Researcher: The site offers a strand edge with free backbone groups, a glycine-rich helix face, and loops that mix charged and greasy residues. How does one minibinder satisfy all of these? The target is a putative restriction endonuclease domain-containing protein from Gemmataceae.

Target: MSTTQQPPLTLEEYARLPDPDDGIDDLIAGRVVFRPFHSAQHGLVCGSSCGVLGEYRSRVGIGSASLRCGFVIARDPATVTGPDASFWRDRTGVPLVHGWPTRPPEAAFEVVDRNEAYSDVMRRVRLLIEFGVGVLWLVDPLLQFVTEFRGPAVKTFESSDTLDGGEVLPGFSCKVADLCA

Starting binder: MQEYILQVGKLKKLIVIIDDDGDVSLYEADDKGRLKLILKVKPTSPDYAEISAKFGNKDINFILPLPR

Modeller: Every structure and binding change here is a computational prediction, not an observation. The binder's first strand pairs with the backbone of target A65 and L67, and the loop after it reaches target D19 and W100. Each variant is compared with the reference, the best binder so far.

Researcher: Should the variant with M1→L, I5→A and K13→E bind worse than the start?

Modeller: Yes, it is predicted to be worse, with no reliable pose. Binder M1 hydrogen-bonds to target S58 through its backbone, I5 packs against target S66 and L96, and K13 against target L96 and V97. Alanine may leave a gap and glutamate reverses a charge, but their effects cannot be separated.

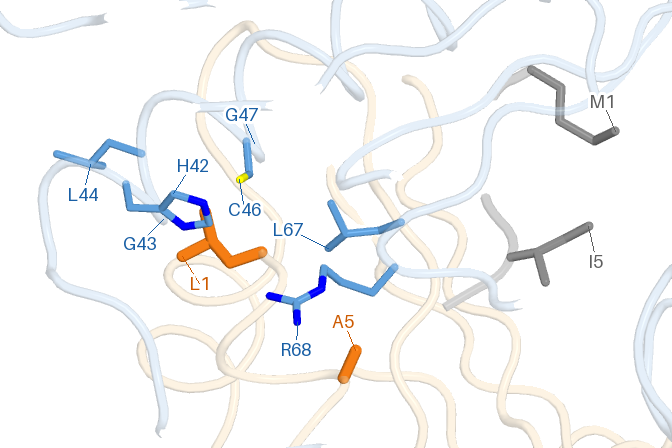
I5→A and M1→L, overlaid on the earlier pose with target G43, L44 and L67, with old side chains gray, new ones orange and target residues blue. In every panel, a dashed line is a polar contact in that particular model; the text goes by what most predictions agree on, which may be fewer bonds.

Researcher: Does E3→W hurt predicted binding?

Modeller: Yes, it hurts, and the placement becomes uncertain. Binder E3 forms salt bridges with target R57 and R91. Tryptophan is bulky and uncharged, so it probably suits this positive patch poorly.

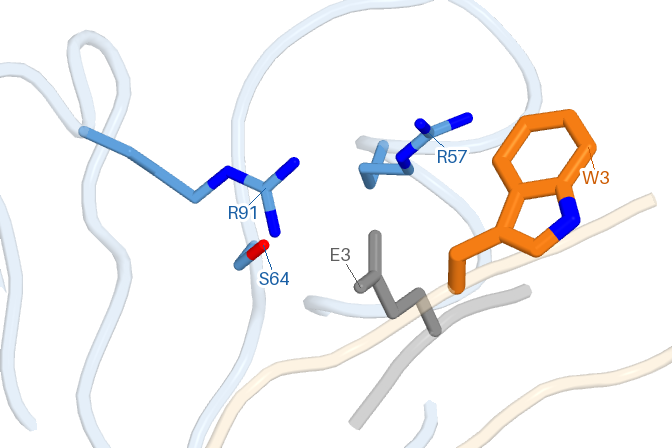
E3→W, overlaid on the earlier pose with target R57, S64 and R91.

Researcher: If I introduce K10→Y, K13→E and L35→F, does binding go down?

Modeller: Yes, predicted binding drops, without a settled pose. Binder K10 pairs with target D19 and D25, which tyrosine cannot do by charge. That is a plausible cause, though K13 also changes, as does L35, which only grazes target V97.

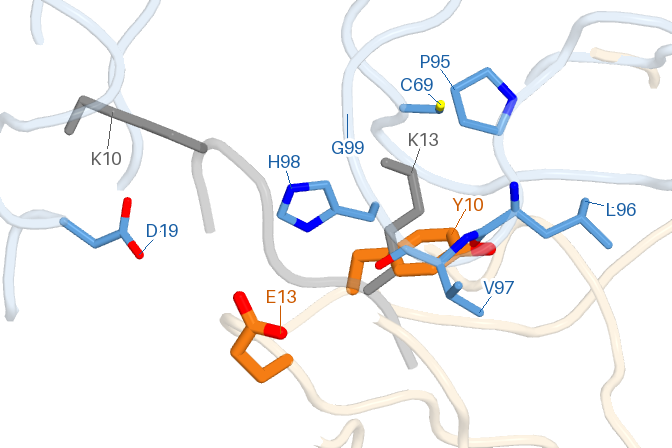
K10→Y and K13→E, overlaid on the earlier pose with target D19, L96, V97 and G99.

Researcher: How do Q2→I, I5→L and L11→Y alter recognition of the target?

Modeller: Predicted recognition worsens, and no dependable complex emerges. Binder Q2 only skims the target helix, but I5 sits in the paired strand and L11 rests against target G99 and W100. Leucine favors strands less than isoleucine and tyrosine needs more room, so either could contribute.

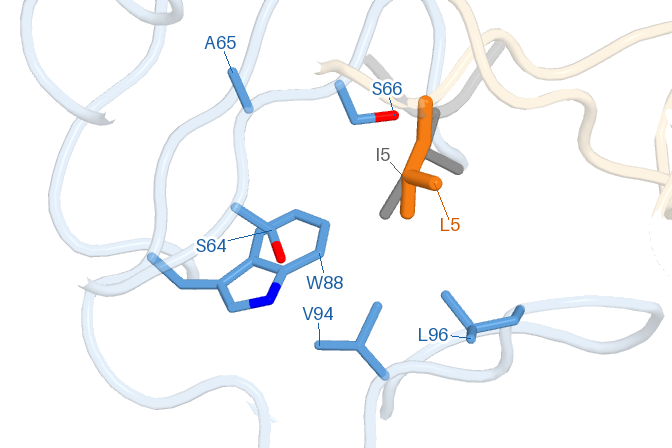
I5→L with target A65, S66, V94 and L96.

Researcher: Should Q2→Y, A29→V and R68→K together bind worse than the reference?

Modeller: No, they should bind better by this prediction, and the variant becomes the reference. Binder Y2 packs on target G54 and E55, plausibly because glycine leaves room for a flat ring. V29 only brushes target L96 and V97, and binder position 68 makes no lasting contact either way. The pose shifts: binder Q7 trades packing on target R68 for a hydrogen bond to the G70 backbone, and binder L11 reaches target A15. No replacement earns the credit alone.

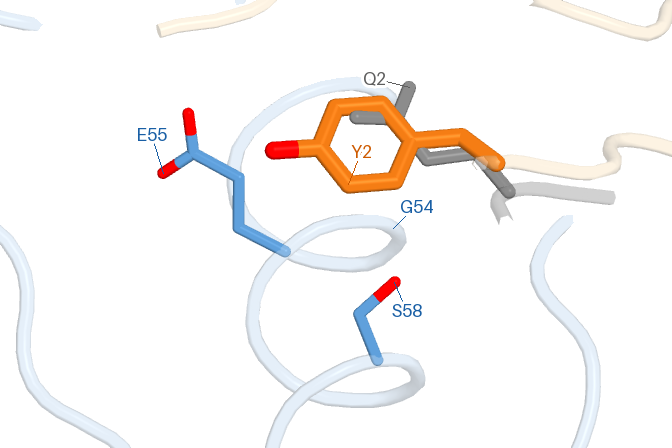
Q2→Y with target G54, E55 and S58.

Researcher: Does Y48→R hurt?

Modeller: Yes, it hurts predicted binding badly, leaving the pose unresolved. Binder Y48 has no stable target contact in the reference, so contacts don't explain this. The ring may support the binder's own fold.

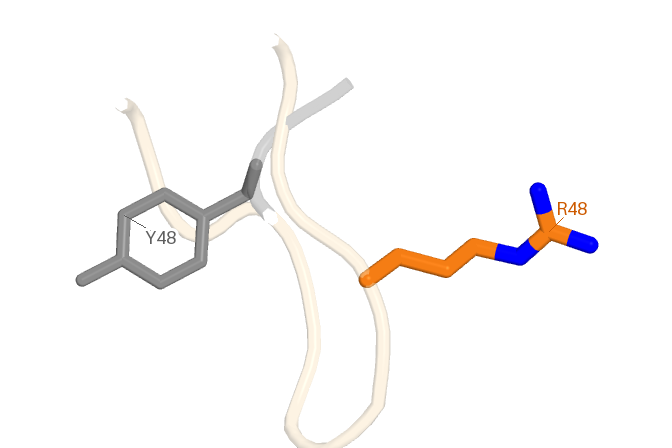
Y48→R, overlaid on the earlier pose, with no target residue near enough to draw.

Researcher: With D23→N, Y48→R and K58→R, does binding go down?

Modeller: Yes, it falls sharply in the prediction, with no trustworthy placement. Binder D23 makes no consistent contact, while K58 lies against target D19. Y48→R is damaging alone, so this says little about the other replacements.

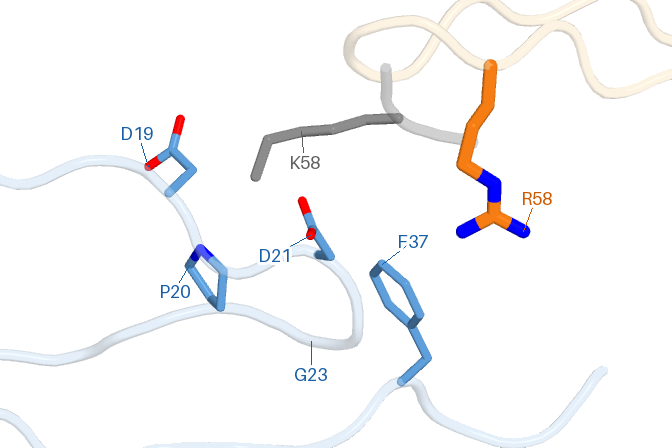
K58→R, overlaid on the earlier pose with target D19, P20 and D21.

Researcher: What do I15→V, V16→A and K58→R do to recognition?

Modeller: It is predicted to worsen greatly, and the docking is uncertain. Binder I15 packs on target L96, while V16 has no regular target partner. Trimming both could loosen the interface and the fold, whereas arginine preserves the charge beside target D19.

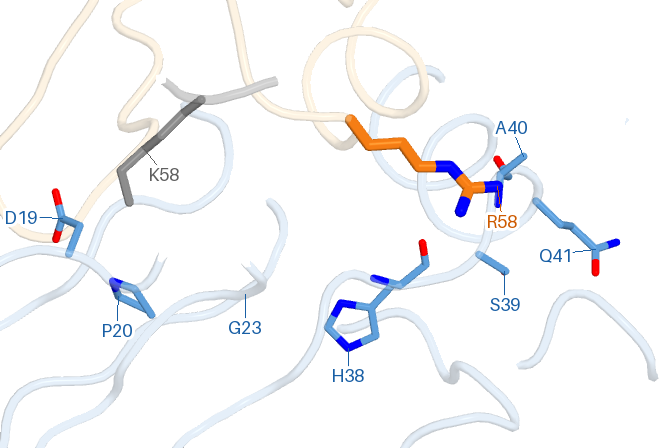
K58→R, overlaid on the earlier pose with target D19, P20 and H38.

Researcher: Is the Q7→I, K10→I and D59→I variant expected to bind worse?

Modeller: Yes, far worse, with no clear binding mode. Isoleucine can reproduce neither binder Q7's hydrogen bond to the target G70 backbone nor K10's salt bridges, which may explain the loss. Binder D59 has only a glancing contact with target F37.

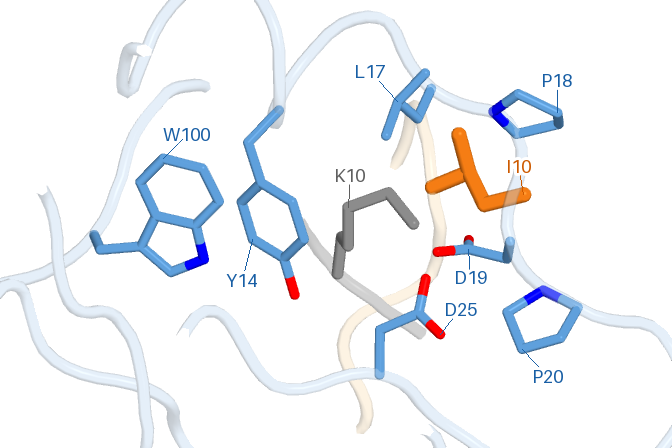
K10→I, overlaid on the earlier pose with target Y14, D19, D25 and W100.

Researcher: Do L11→Y, K58→E and F62→H hurt?

Modeller: Yes, predicted binding suffers heavily, and no pose is convincing. Binder L11 fits against target A15, G99 and W100, K58 against target D19, and F62 against target L67. Crowding, repulsion from the aspartate and a more polar ring are all possible causes.

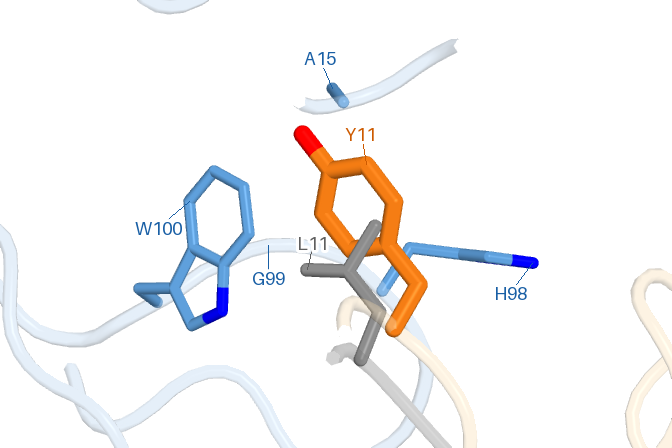
L11→Y with target A15, G99 and W100.

Researcher: If I make L6→I, G9→R and P65→A, does binding drop?

Modeller: Yes, the modelled drop is large and the position is uncertain. Binder L6 packs on target L67, P65 on target G47, and G9 just reaches target D19. Arginine might suit that acid, but replacing glycine and proline could disturb the backbone shape.

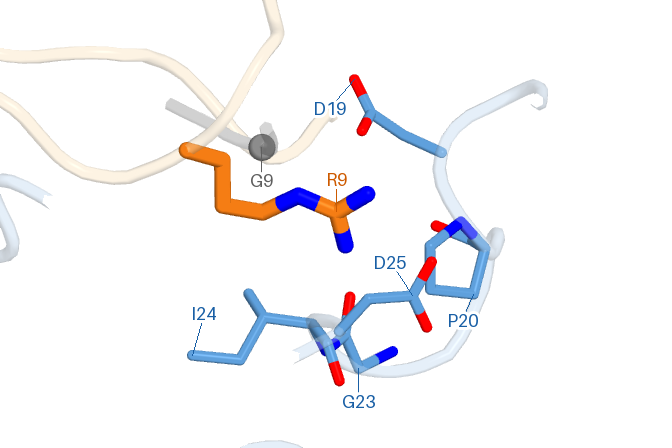
G9→R, overlaid on the earlier pose with target D19, P20 and D25.

Researcher: How does recognition respond to K10→E, V29→D and P65→G?

Modeller: It worsens markedly in the prediction, without a credible pose. In the reference arrangement, glutamate would face target D19 and D25, aspartate would lie near greasy target L96 and V97, and glycine would remove the ring against target G47. Each is plausibly unfavorable.

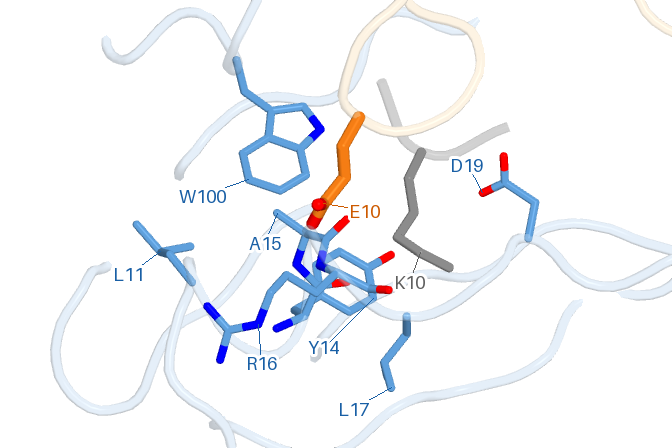
K10→E, overlaid on the earlier pose with target Y14, L17, D19 and W100.

Researcher: Should L6→V, G9→H and K10→I bind worse than the reference?

Modeller: Yes, they are predicted to be much worse, with no firm placement. Valine shortens the side chain against target L67, histidine restricts the binder loop, and isoleucine removes the charge facing target D19 and D25. Losing K10 is a recurring suspect, though it never changes alone.

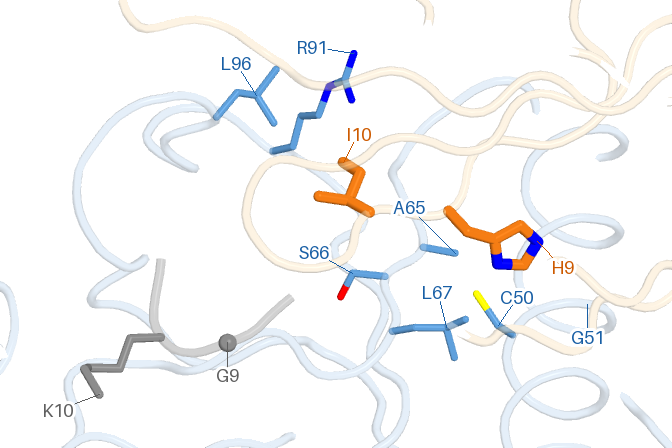
K10→I and G9→H, overlaid on the earlier pose with target A65, S66, L67 and L96.

Researcher: Does E50→F hurt binding?

Modeller: No, it helps greatly in the prediction, and this variant becomes the reference. Neither side chain holds a steady target contact. Elsewhere, binder N61 gains a backbone hydrogen bond to target R68, and binder F62 leaves target L67. The effect looks indirect: phenylalanine may steady the binder's fifth strand, but the contacts don't establish that.

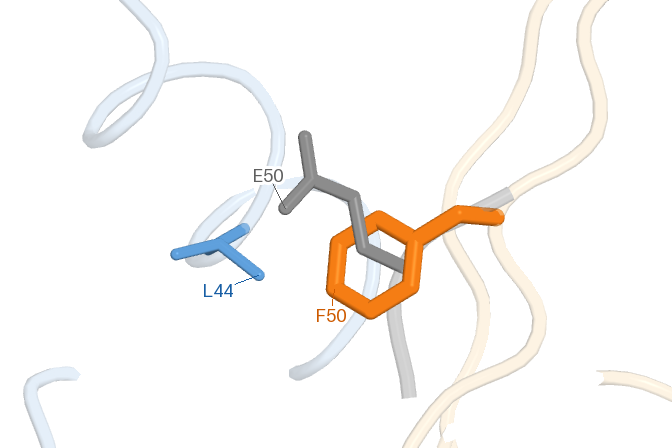
E50→F with target L44.

Researcher: If I add Y4→V, F55→V and K58→R, does binding go down?

Modeller: No, predicted binding goes up, and all three carry forward into the reference. Binder V4 keeps target C50 and A65 but gives up G51 and G54, while binder Y2 gains target G51 and leaves S58. Perhaps the smaller valine lets the strand settle. Binder R58 exchanges lysine's salt bridge with target D19 for packing and a hydrogen bond to the target P20 backbone. Binder position 55 has no lasting contact. Binder K10 gains a bond to the target L17 backbone and K13 reaches target V94, although E3 loses target R57. The gain belongs to the combination.

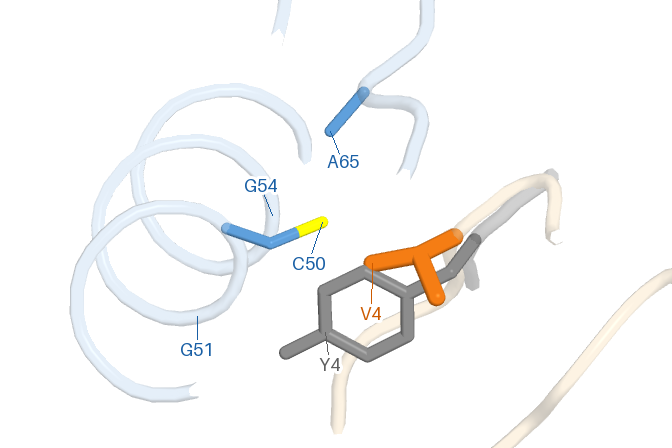
Y4→V with target C50, G51, G54 and A65.

Researcher: How do M1→D, Y2→F and L6→T alter recognition?

Modeller: Predicted recognition becomes far worse. Binder D1 and F2 keep their predecessors' contacts, but T6 swaps packing on target L67 for a hydrogen bond to its backbone, possibly a poor trade beside a greasy residue. Binder E3 regains target R57 and Q7 pairs with the target R68 backbone, yet the K10, K13 and N61 contacts with target L17, V94 and R68, respectively, weaken or vanish.

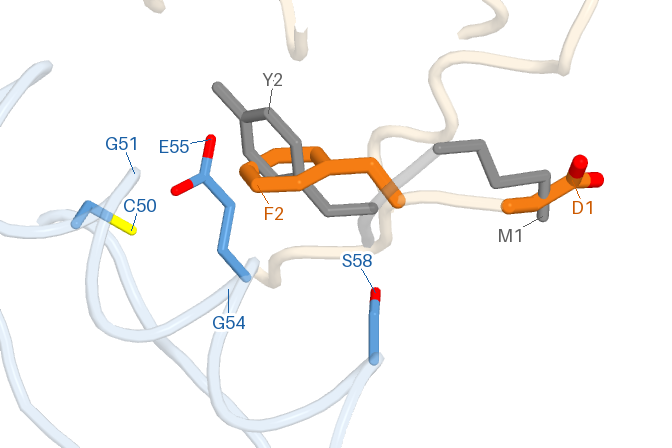
Y2→F and M1→D with target G51, G54, E55 and S58.

Researcher: Should the V4→I, L6→I and D30→A variant bind worse?

Modeller: Yes, far worse by prediction. The isoleucines keep the same target partners, C50 and A65 for position 4 and L67 for position 6, and binder position 30 still grazes target V97. Binder K10 adds packing on target D19, but K13 loses target V94 and N61 loses target R68. Altered side-chain shapes may nudge the binder out of position.

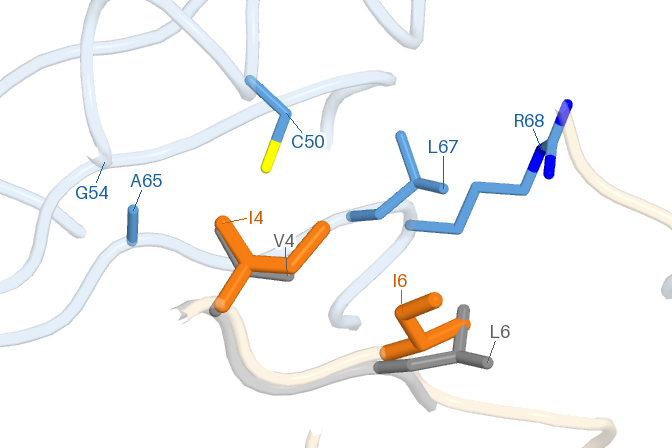
V4→I and L6→I with target C50, A65 and L67.

Researcher: Does V4→L hurt?

Modeller: Yes, the predicted damage is large. Leucine still touches target C50 and A65, and binder K13 gains contact with target P95. However, binder K10 loses its bond to target L17, N61 its bond to target R68, and L64 its packing on target G47. Valine's compact, branched shape probably seats the strand better. Size alone is an incomplete explanation, since tyrosine also fits here in earlier references.

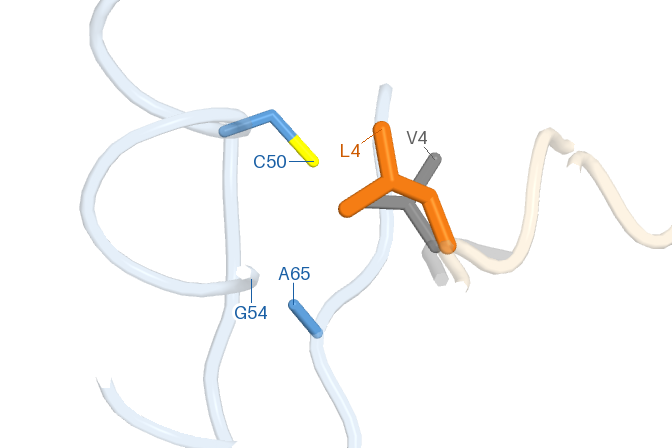
V4→L with target C50, G54 and A65.

Researcher: Which design comes out best overall?

Modeller: The one carrying Q2→Y, Y4→V, A29→V, E50→F, F55→V, K58→R and R68→K. It is predicted to bind far better than the start, with a confidently modelled interface.

Final binder: MYEVILQVGKLKKLIVIIDDDGDVSLYEVDDKGRLKLILKVKPTSPDYAFISAKVGNRDINFILPLPK

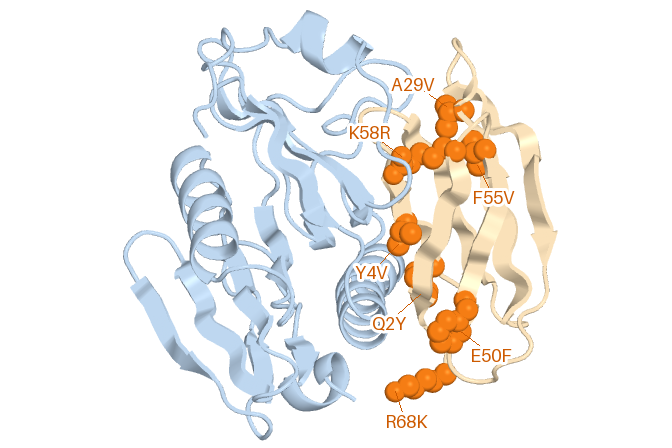
The final complex, with the target pale blue, the binder pale orange and side chains that differ from the start as orange spheres.

Researcher: What does this target want from a binder?

Modeller: The predictions favor a strand whose I5 and Q7 pair with the backbone of target A65 and L67. Along it, they favor an aromatic ring at position 2 over the helix glycines, an acid at 3 for target R91, valine at 4 against target C50 and A65, and leucine at 6 against target L67.

Beyond that strand, the best model places binder K10 by target D19 and D25, L11 against target W100, and K13, I15 and V29 against target L96. Binder R58 meets target D19 and P20, N61 bonds to target R68, and I63, L64 and P65 cover the helix. Many of these preferences rest on combined replacements.

The single replacements give firmer guidance. The predictions favor phenylalanine at binder position 50, despite its lack of steady target contact, and keeping Y48, which packs on target L44 in the final model. They argue against tryptophan at 3, leucine at 4 and arginine at 48 and, more tentatively, against removing the positive charge at 10.